# Nanobody side chains on a KTSC domain surface

The surface covered by this nanobody belongs to a KTSC domain-containing protein from Sphingobacteriales. It comprises strands bearing charged and nonpolar side chains, a neighboring helix, and the C-terminal stretch. All structures and binding outcomes here come from computation, not measurement.

Target sequence: MPSAVIKSYRYDGDTQIFEVVYHSGKVYHYLNVPESEYRLFKATMVKGIWFNRHIKNKYAFKEVTPGLNQTDLFTT

Starting nanobody: QLQLVESGGGLVQAGGSMRLSCAASRNVIYLKTGWHRQAPGKQRELVAKIDDGGTDYADSVKGRFTISRDNTKNTVYLQMNSLKVEDTAVYYCAALLLTNYPVYWGQGTQVTVSS

Modelled complex:
Amino acid sequence: MPSAVIKSYRYDGDTQIFEVVYHSGKVYHYLNVPESEYRLFKATMVKGIWFNRHIKNKYAFKEVTPGLNQTDLFTT
Amino acid sequence: QLQLVESGGGLVQAGGSMRLSCAASRNVIYLKTGWHRQAPGKQRELVAKIDDGGTDYADSVKGRFTISRDNTKNTVYLQMNSLKVEDTAVYYCAALLLTNYPVYWGQGTQVTVSS
């Protein structure tokens, strides 16, 4: 089983959604994540382990499929 | 809602420099942001982008343009050096909050490079 490795992440404080993009290309939205949790995630040196312990197992989530236009707009 | 306001455009001689600013109504460190441009008769093209993963540039501007951000001012910058007539365009600031959310656009600022 290939392990999921976080490629990038974003957070929207108004909606409290934490977005994670894996190197596989899969995108997940974790819901109702307080900004304080996100700031701890940013501060840790072991992001994958920390995320799995504190976010992945605690918050509801959904997988999202990227739209083609959004990919093209920020790809050189 | 996210508001983006560009400033800094105008008329400049070829070989000159100019800095564009994009003030955001929210923290820019949470956003994927970039600068696009549209020259007369051409399609809008991405010039530079910045996010937590770093920066990237169109080949036509590498080594001449630098994108940066100031988190304390919620502002994204495009420093344009060694300007060419081909750089003449309307420059737009764009931001993406999250995947499949709307892309937000500024109103654009005209950059005109004269020879």

Numbering is sequential along each chain, with no antibody scheme. Initially, the binder's CDR1 reaches target Asp12, Asp14 and Glu35, while CDR3 crosses target Arg10, Ile17 and Glu19. Framework and CDR residues gather around target Leu73 and Phe74. Each variant mutates the working design, meaning the best binder so far.

## The target's strands and C-terminal stretch

The first variant puts tyrosine in place of Ala94, tryptophan in place of Leu97 and aspartate in place of Leu98. Predicted affinity decreases. Originally, Ala94 touches target Phe74, and Leu98 lies against target Asp12, Ile17 and Glu19. Aspartate could be repelled there, but the variant has no reliable pose and no mutation is isolated.

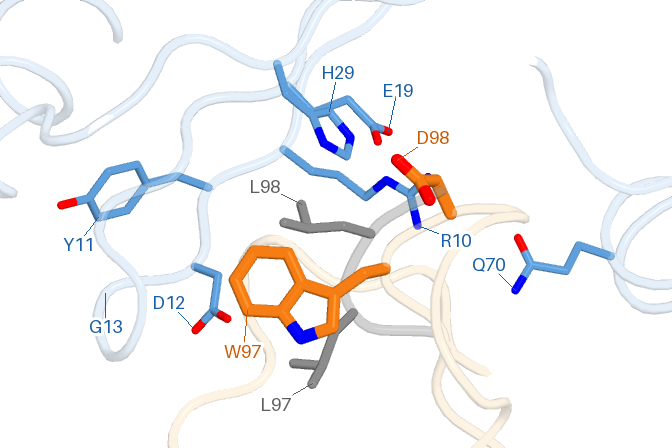
Binder Asp98 and Trp97 (orange, old side chains gray) are overlaid on the earlier pose near target Arg10, Asp12 and Glu19 (blue). Throughout, dashed lines are the polar contacts of just the one model drawn; a bond that most other predictions lack is treated as absent in the text.

Arginine in place of Lys49 leaves predicted affinity about the same. Both long, positive side chains rest on target Phe74. Arginine adds a hydrogen bond to that residue's backbone without evident benefit, so lysine stays.

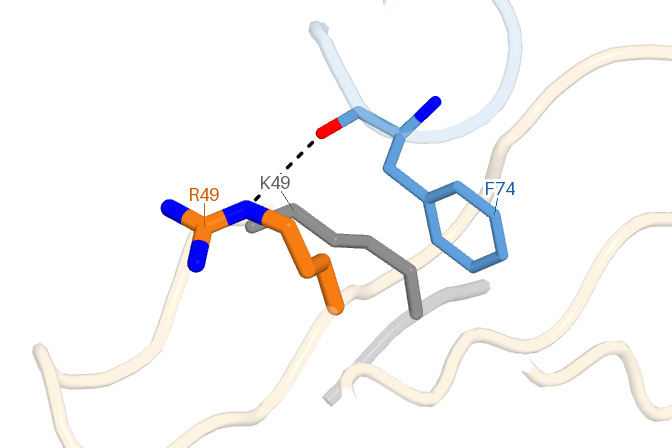
Arginine replaces binder Lys49 beside target Phe74.

Lysine in place of Tyr101 is expected to hurt binding. Tyr101 bonds to target Gln70 through its backbone, which lysine could also do. With no trustworthy new pose, the contacts leave this unexplained.

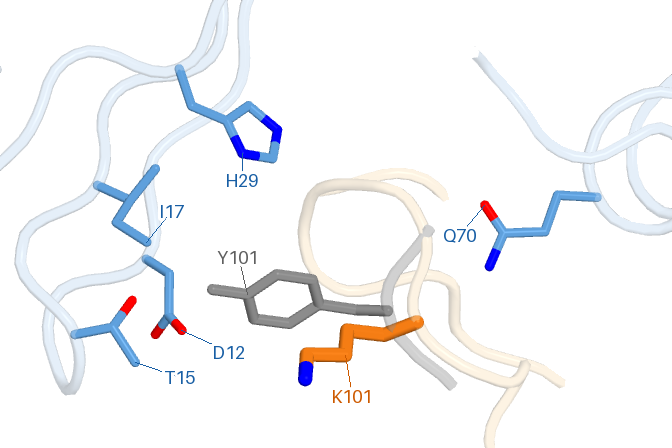
Binder Lys101 is overlaid on the earlier pose near target Ile17, His29 and Gln70.

With threonine in place of Asp56, tyrosine in place of Leu96 and arginine in place of Tyr101, the variant comes out behind in the prediction. Asp56 ordinarily hydrogen-bonds to target Thr76, and Leu96 contacts target Arg10 and Phe74. Tyrosine might crowd that space, though the new arrangement is uncertain.

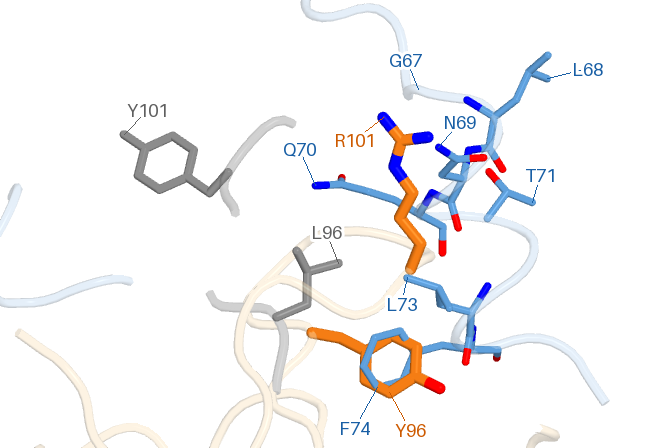
Binder Arg101 and Tyr96 are overlaid on the earlier pose near target Gln70, Leu73 and Phe74.

## Around target Glu19 and Val64

Glutamate in place of both Arg26 and Tyr30, with histidine in place of Thr99, is predicted to weaken binding. In CDR1, Arg26 forms salt bridges with target Asp12 and Asp14, and Tyr30 hydrogen-bonds to target Glu35. In CDR3, Thr99 bonds to target Arg10 and Glu19. No dependable pose emerges, but acids facing acids plausibly repel.

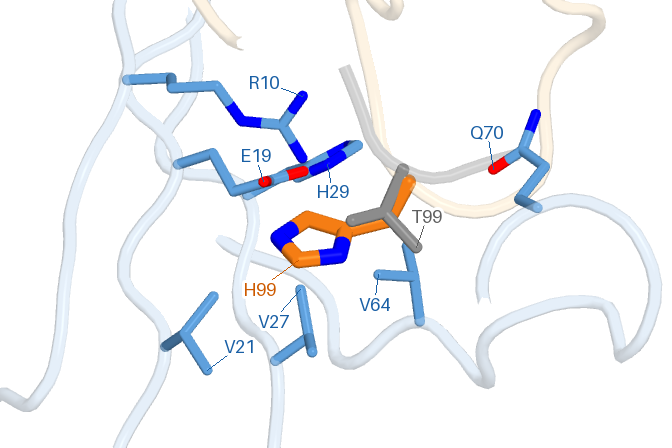
Binder His99 is overlaid on the earlier pose near target Glu19, Val27 and Val64.

Proline in place of Leu97, glutamate in place of Thr99 and serine in place of Tyr101 together decrease predicted affinity. Leu97 only grazes target Arg10, whereas Thr99 sits against target Glu19 and Val27. Charge repulsion or a stiffened loop may contribute, although the variant cannot be placed confidently.

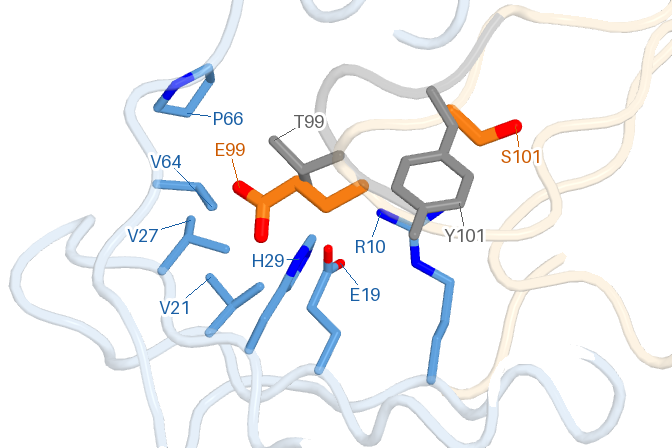
Binder Glu99 and Ser101 are overlaid on the earlier pose near target Arg10, Glu19 and Pro66.

Leucine in place of Thr99 is predicted to strengthen binding. Threonine's side-chain hydrogen bonds to target Arg10 and Glu19 disappear, while the backbone bond to Glu19 and packing against target Val27, Val64 and Pro66 remain. Leucine probably suits this nonpolar patch better. Target Arg10 also gains contact with binder Leu31 and is no longer close to the like charge of binder Lys32. Leu99 joins the working design.

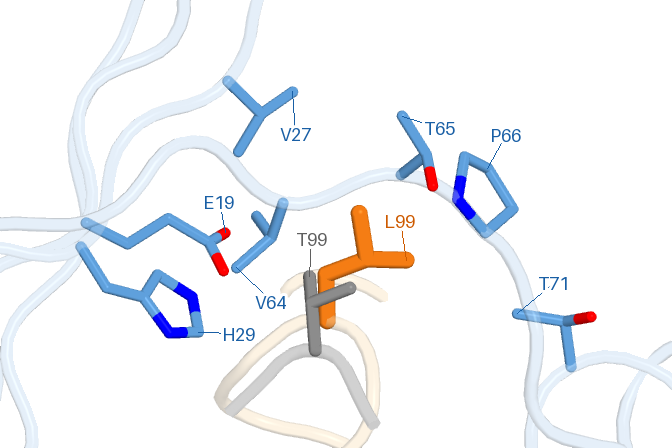
Leucine replaces binder Thr99 beside target Glu19, Val27, Val64 and Pro66.

The next variant has glutamine in place of Arg26 and histidine in place of both Leu98 and Leu99. Predicted affinity decreases sharply. It removes the charge that pairs with target Asp12 and Asp14 and makes two packing residues more polar. Either could matter, and no reliable pose distinguishes them.

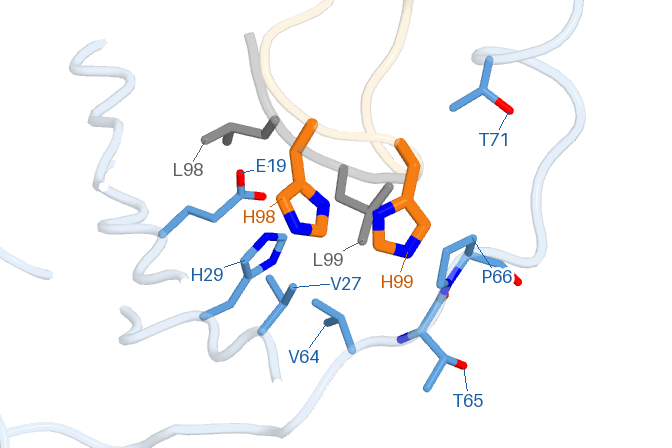
Binder His98 and His99 are overlaid on the earlier pose near target Glu19, Val27 and Val64.

Asparagine in place of Leu98, histidine in place of Leu99 and lysine in place of Asn100 are predicted to destabilize the complex greatly. The leucines cover target Ile17, Val27 and Val64, while Asn100 bonds to the backbone of target Thr65 and Gly67. Lost nonpolar packing is a possible cause, though the new contacts are unknown.

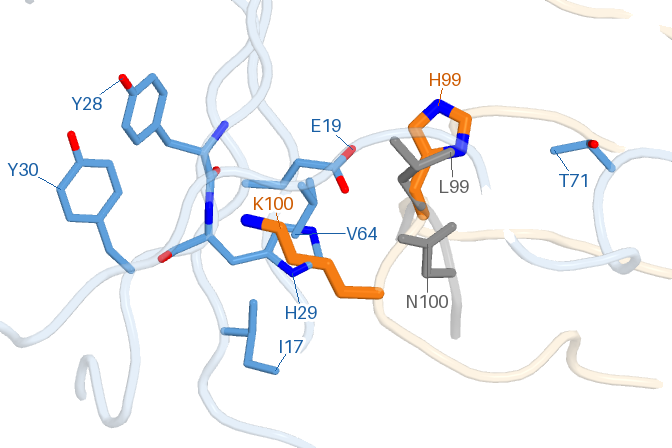
Binder His99 and Lys100 are overlaid on the earlier pose near target Ile17, Glu19 and Val64.

With glutamine in place of both Gly34 and Asn100, and arginine in place of Tyr101, the prediction puts the variant far behind. In the working design, Gly34 skims target Phe74, Asn100 holds the target's backbone, and Tyr101 now rests on target Thr15, Ile17 and His29. Longer side chains may fit poorly, but the pose is unresolved.

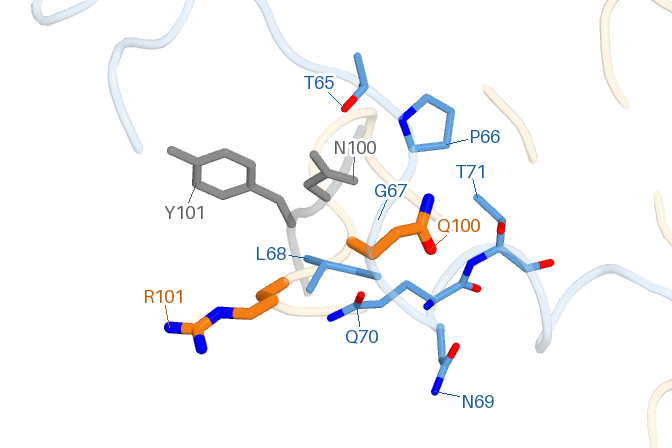
Binder Gln100 and Arg101 are overlaid on the earlier pose near target Thr65, Gly67 and Gln70.

## CDR1, CDR3 and the surface around target Arg10

Aspartate in place of Ile29 is expected to hurt binding severely. This CDR1 isoleucine lies against target Tyr9 and Arg10. A short, charged group presumably cannot replace that packing, although no credible pose confirms it.

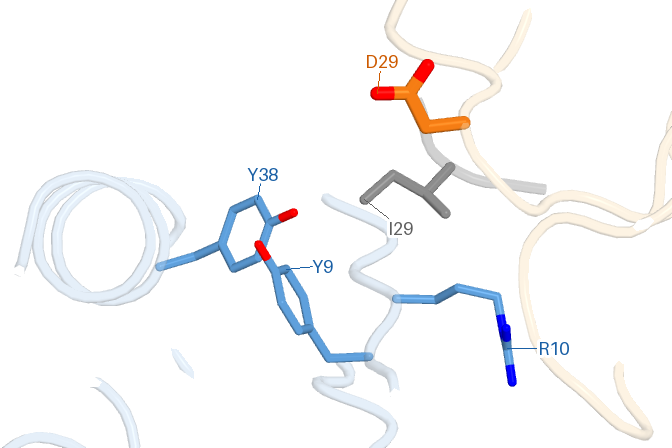
Binder Asp29 is overlaid on the earlier pose near target Tyr9, Arg10 and Tyr38.

Another variant has isoleucine in place of Lys32, arginine in place of Leu97 and glycine in place of Pro102. Predicted affinity increases. Where Leu97 simply touches target Asp12, arginine forms salt bridges with Asp12 and Asp14. Ile32 keeps lysine's contact with target Phe74 and adds target Arg10, while Gly102 gives up a marginal contact with target Gln70.

Elsewhere, binder Asn27 gains hydrogen bonds to target Asp14 and Glu35, while binder Arg26 loses its bridge to target Asp12 and binder Leu99 its bond to target Glu19. Better charge matching is a reasonable inference, but no mutation can be credited alone. All three are carried forward.

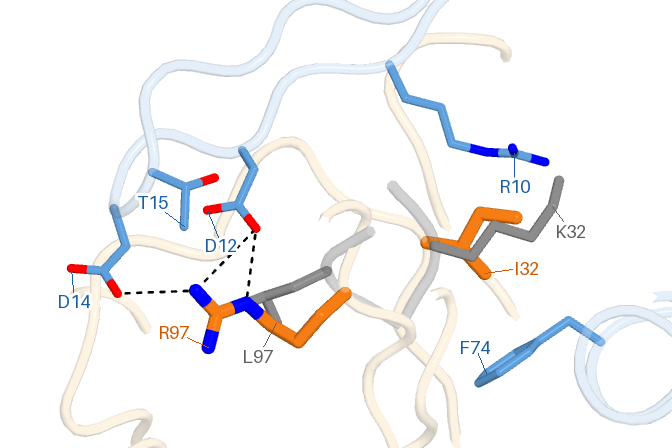
Binder Arg97 and Ile32 appear near target Arg10, Asp12, Asp14 and Phe74, with the old binder overlaid on the new pose.

Glutamine in place of Thr33, tyrosine in place of Arg97 and glutamate in place of Tyr101 are predicted to weaken binding greatly. Position 33 remains peripheral. Tyr97 trades two salt bridges for a hydrogen bond and packing with target Asp12. Glu101 loses the hydrogen bonds tyrosine now makes to target Glu19 and His29, perhaps because Glu19 repels it.

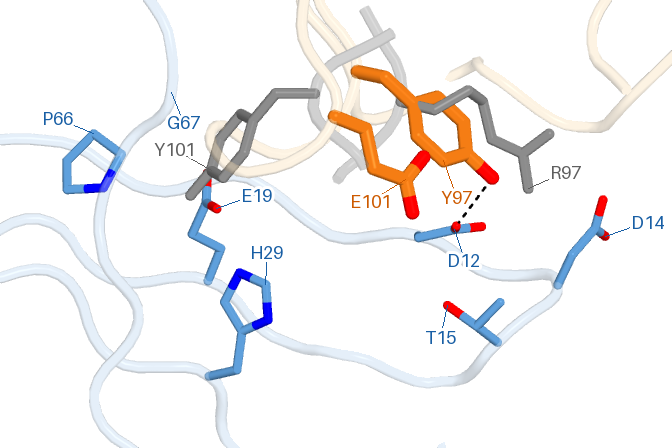
Binder Glu101 and Tyr97 appear with target Asp12, Asp14, Glu19 and His29.

Aspartate in place of Ile29, tried on this working design, comes out about level in the prediction and is not kept. Ile29 now has no lasting target contact, so there is probably little packing to lose, even though aspartate lies near the like charge of target Glu35. A mutation's cost depends on its background.

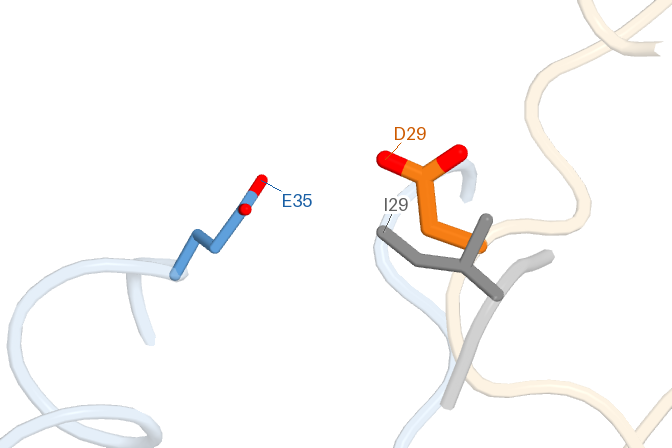
Aspartate replaces binder Ile29 near target Glu35.

With methionine in place of Leu98, predicted affinity decreases. Methionine retains contact with target Arg10, Tyr11, Asp12 and Glu19 but loses Ile17, suggesting that leucine's branched shape fits better.

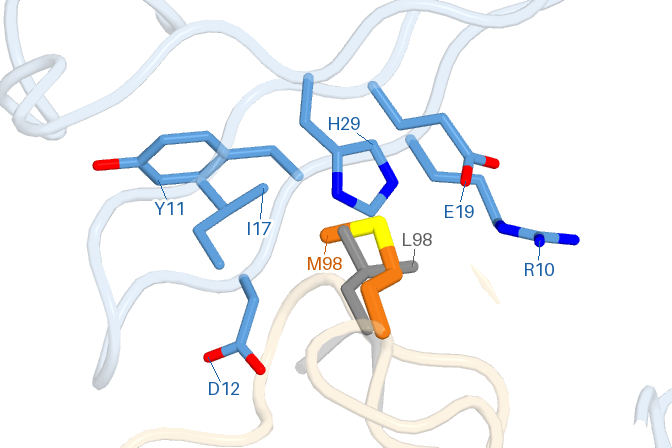
Methionine replaces binder Leu98 near target Arg10, Asp12, Ile17 and Glu19.

Isoleucine in place of Val28, methionine in place of Thr33 and, in CDR2, aspartate in place of Gly53 are predicted to stabilize the complex. Their own contacts do not explain why: before and after, position 33 just brushes target Phe74 and the others make no steady contact. The effect may be indirect, since binder Leu96 and Tyr101 gain packing on target Gln70, although binder Arg26 and Asn27 lose polar bonds to target Asp14. All three mutations are kept.

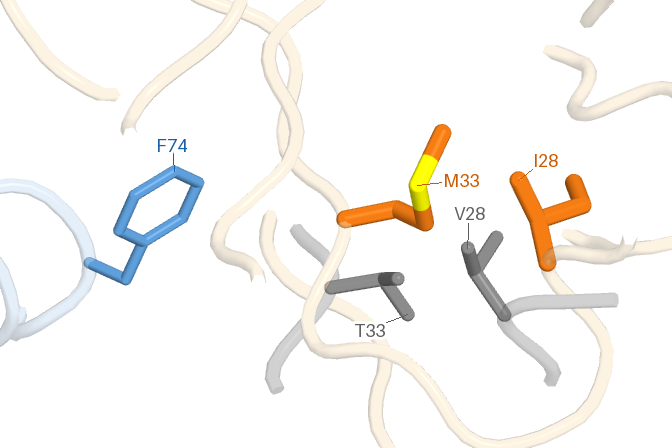
Binder Met33 and Ile28 are shown with target Phe74.

## The whole interface

The best design carries Ile28, Ile32, Met33, Asp53, Arg97, Leu99 and Gly102. It comes out far ahead of the start in the prediction, with a confidently modelled interface.

Final nanobody: QLQLVESGGGLVQAGGSMRLSCAASRNIIYLIMGWHRQAPGKQRELVAKIDDDGTDYADSVKGRFTISRDNTKNTVYLQMNSLKVEDTAVYYCAALRLLNYGVYWGQGTQVTVSS

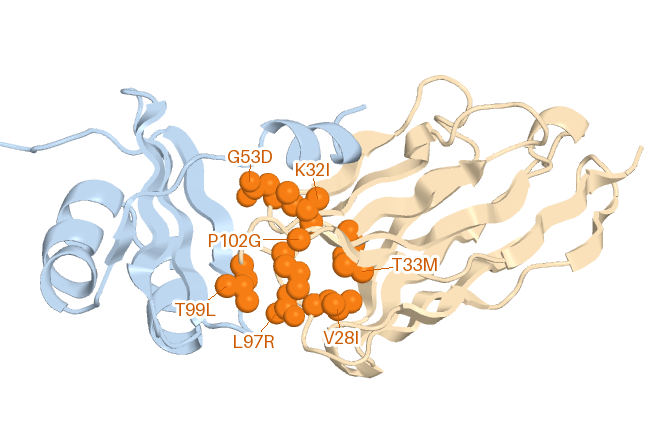
The final complex shows the target in pale blue, the binder in pale orange and the mutated side chains as orange spheres.

The predictions favor a CDR3 with positive charge at 97 facing target Asp12 and Asp14, leucines at 98 and 99 over the strands near target Ile17, and tyrosine at 101 to pack and hydrogen-bond at target Glu19 and His29. Nonpolar Ile32, Leu46, Ala94, Leu96 and Val103 of the binder enclose target Phe74. The favored design also has polar links that no variant tests individually, from binder Tyr30, His36, Asp52 and Asp56 to target Glu35, the Leu73 backbone, Lys42 and Thr76, respectively.

The predictions disfavor methionine at binder position 98, lysine at 101, and aspartate at 29 when that position packs against the target. Combined mutations suggest, less directly, avoiding polar replacements for the two leucines and acidic side chains opposite the target's own acids.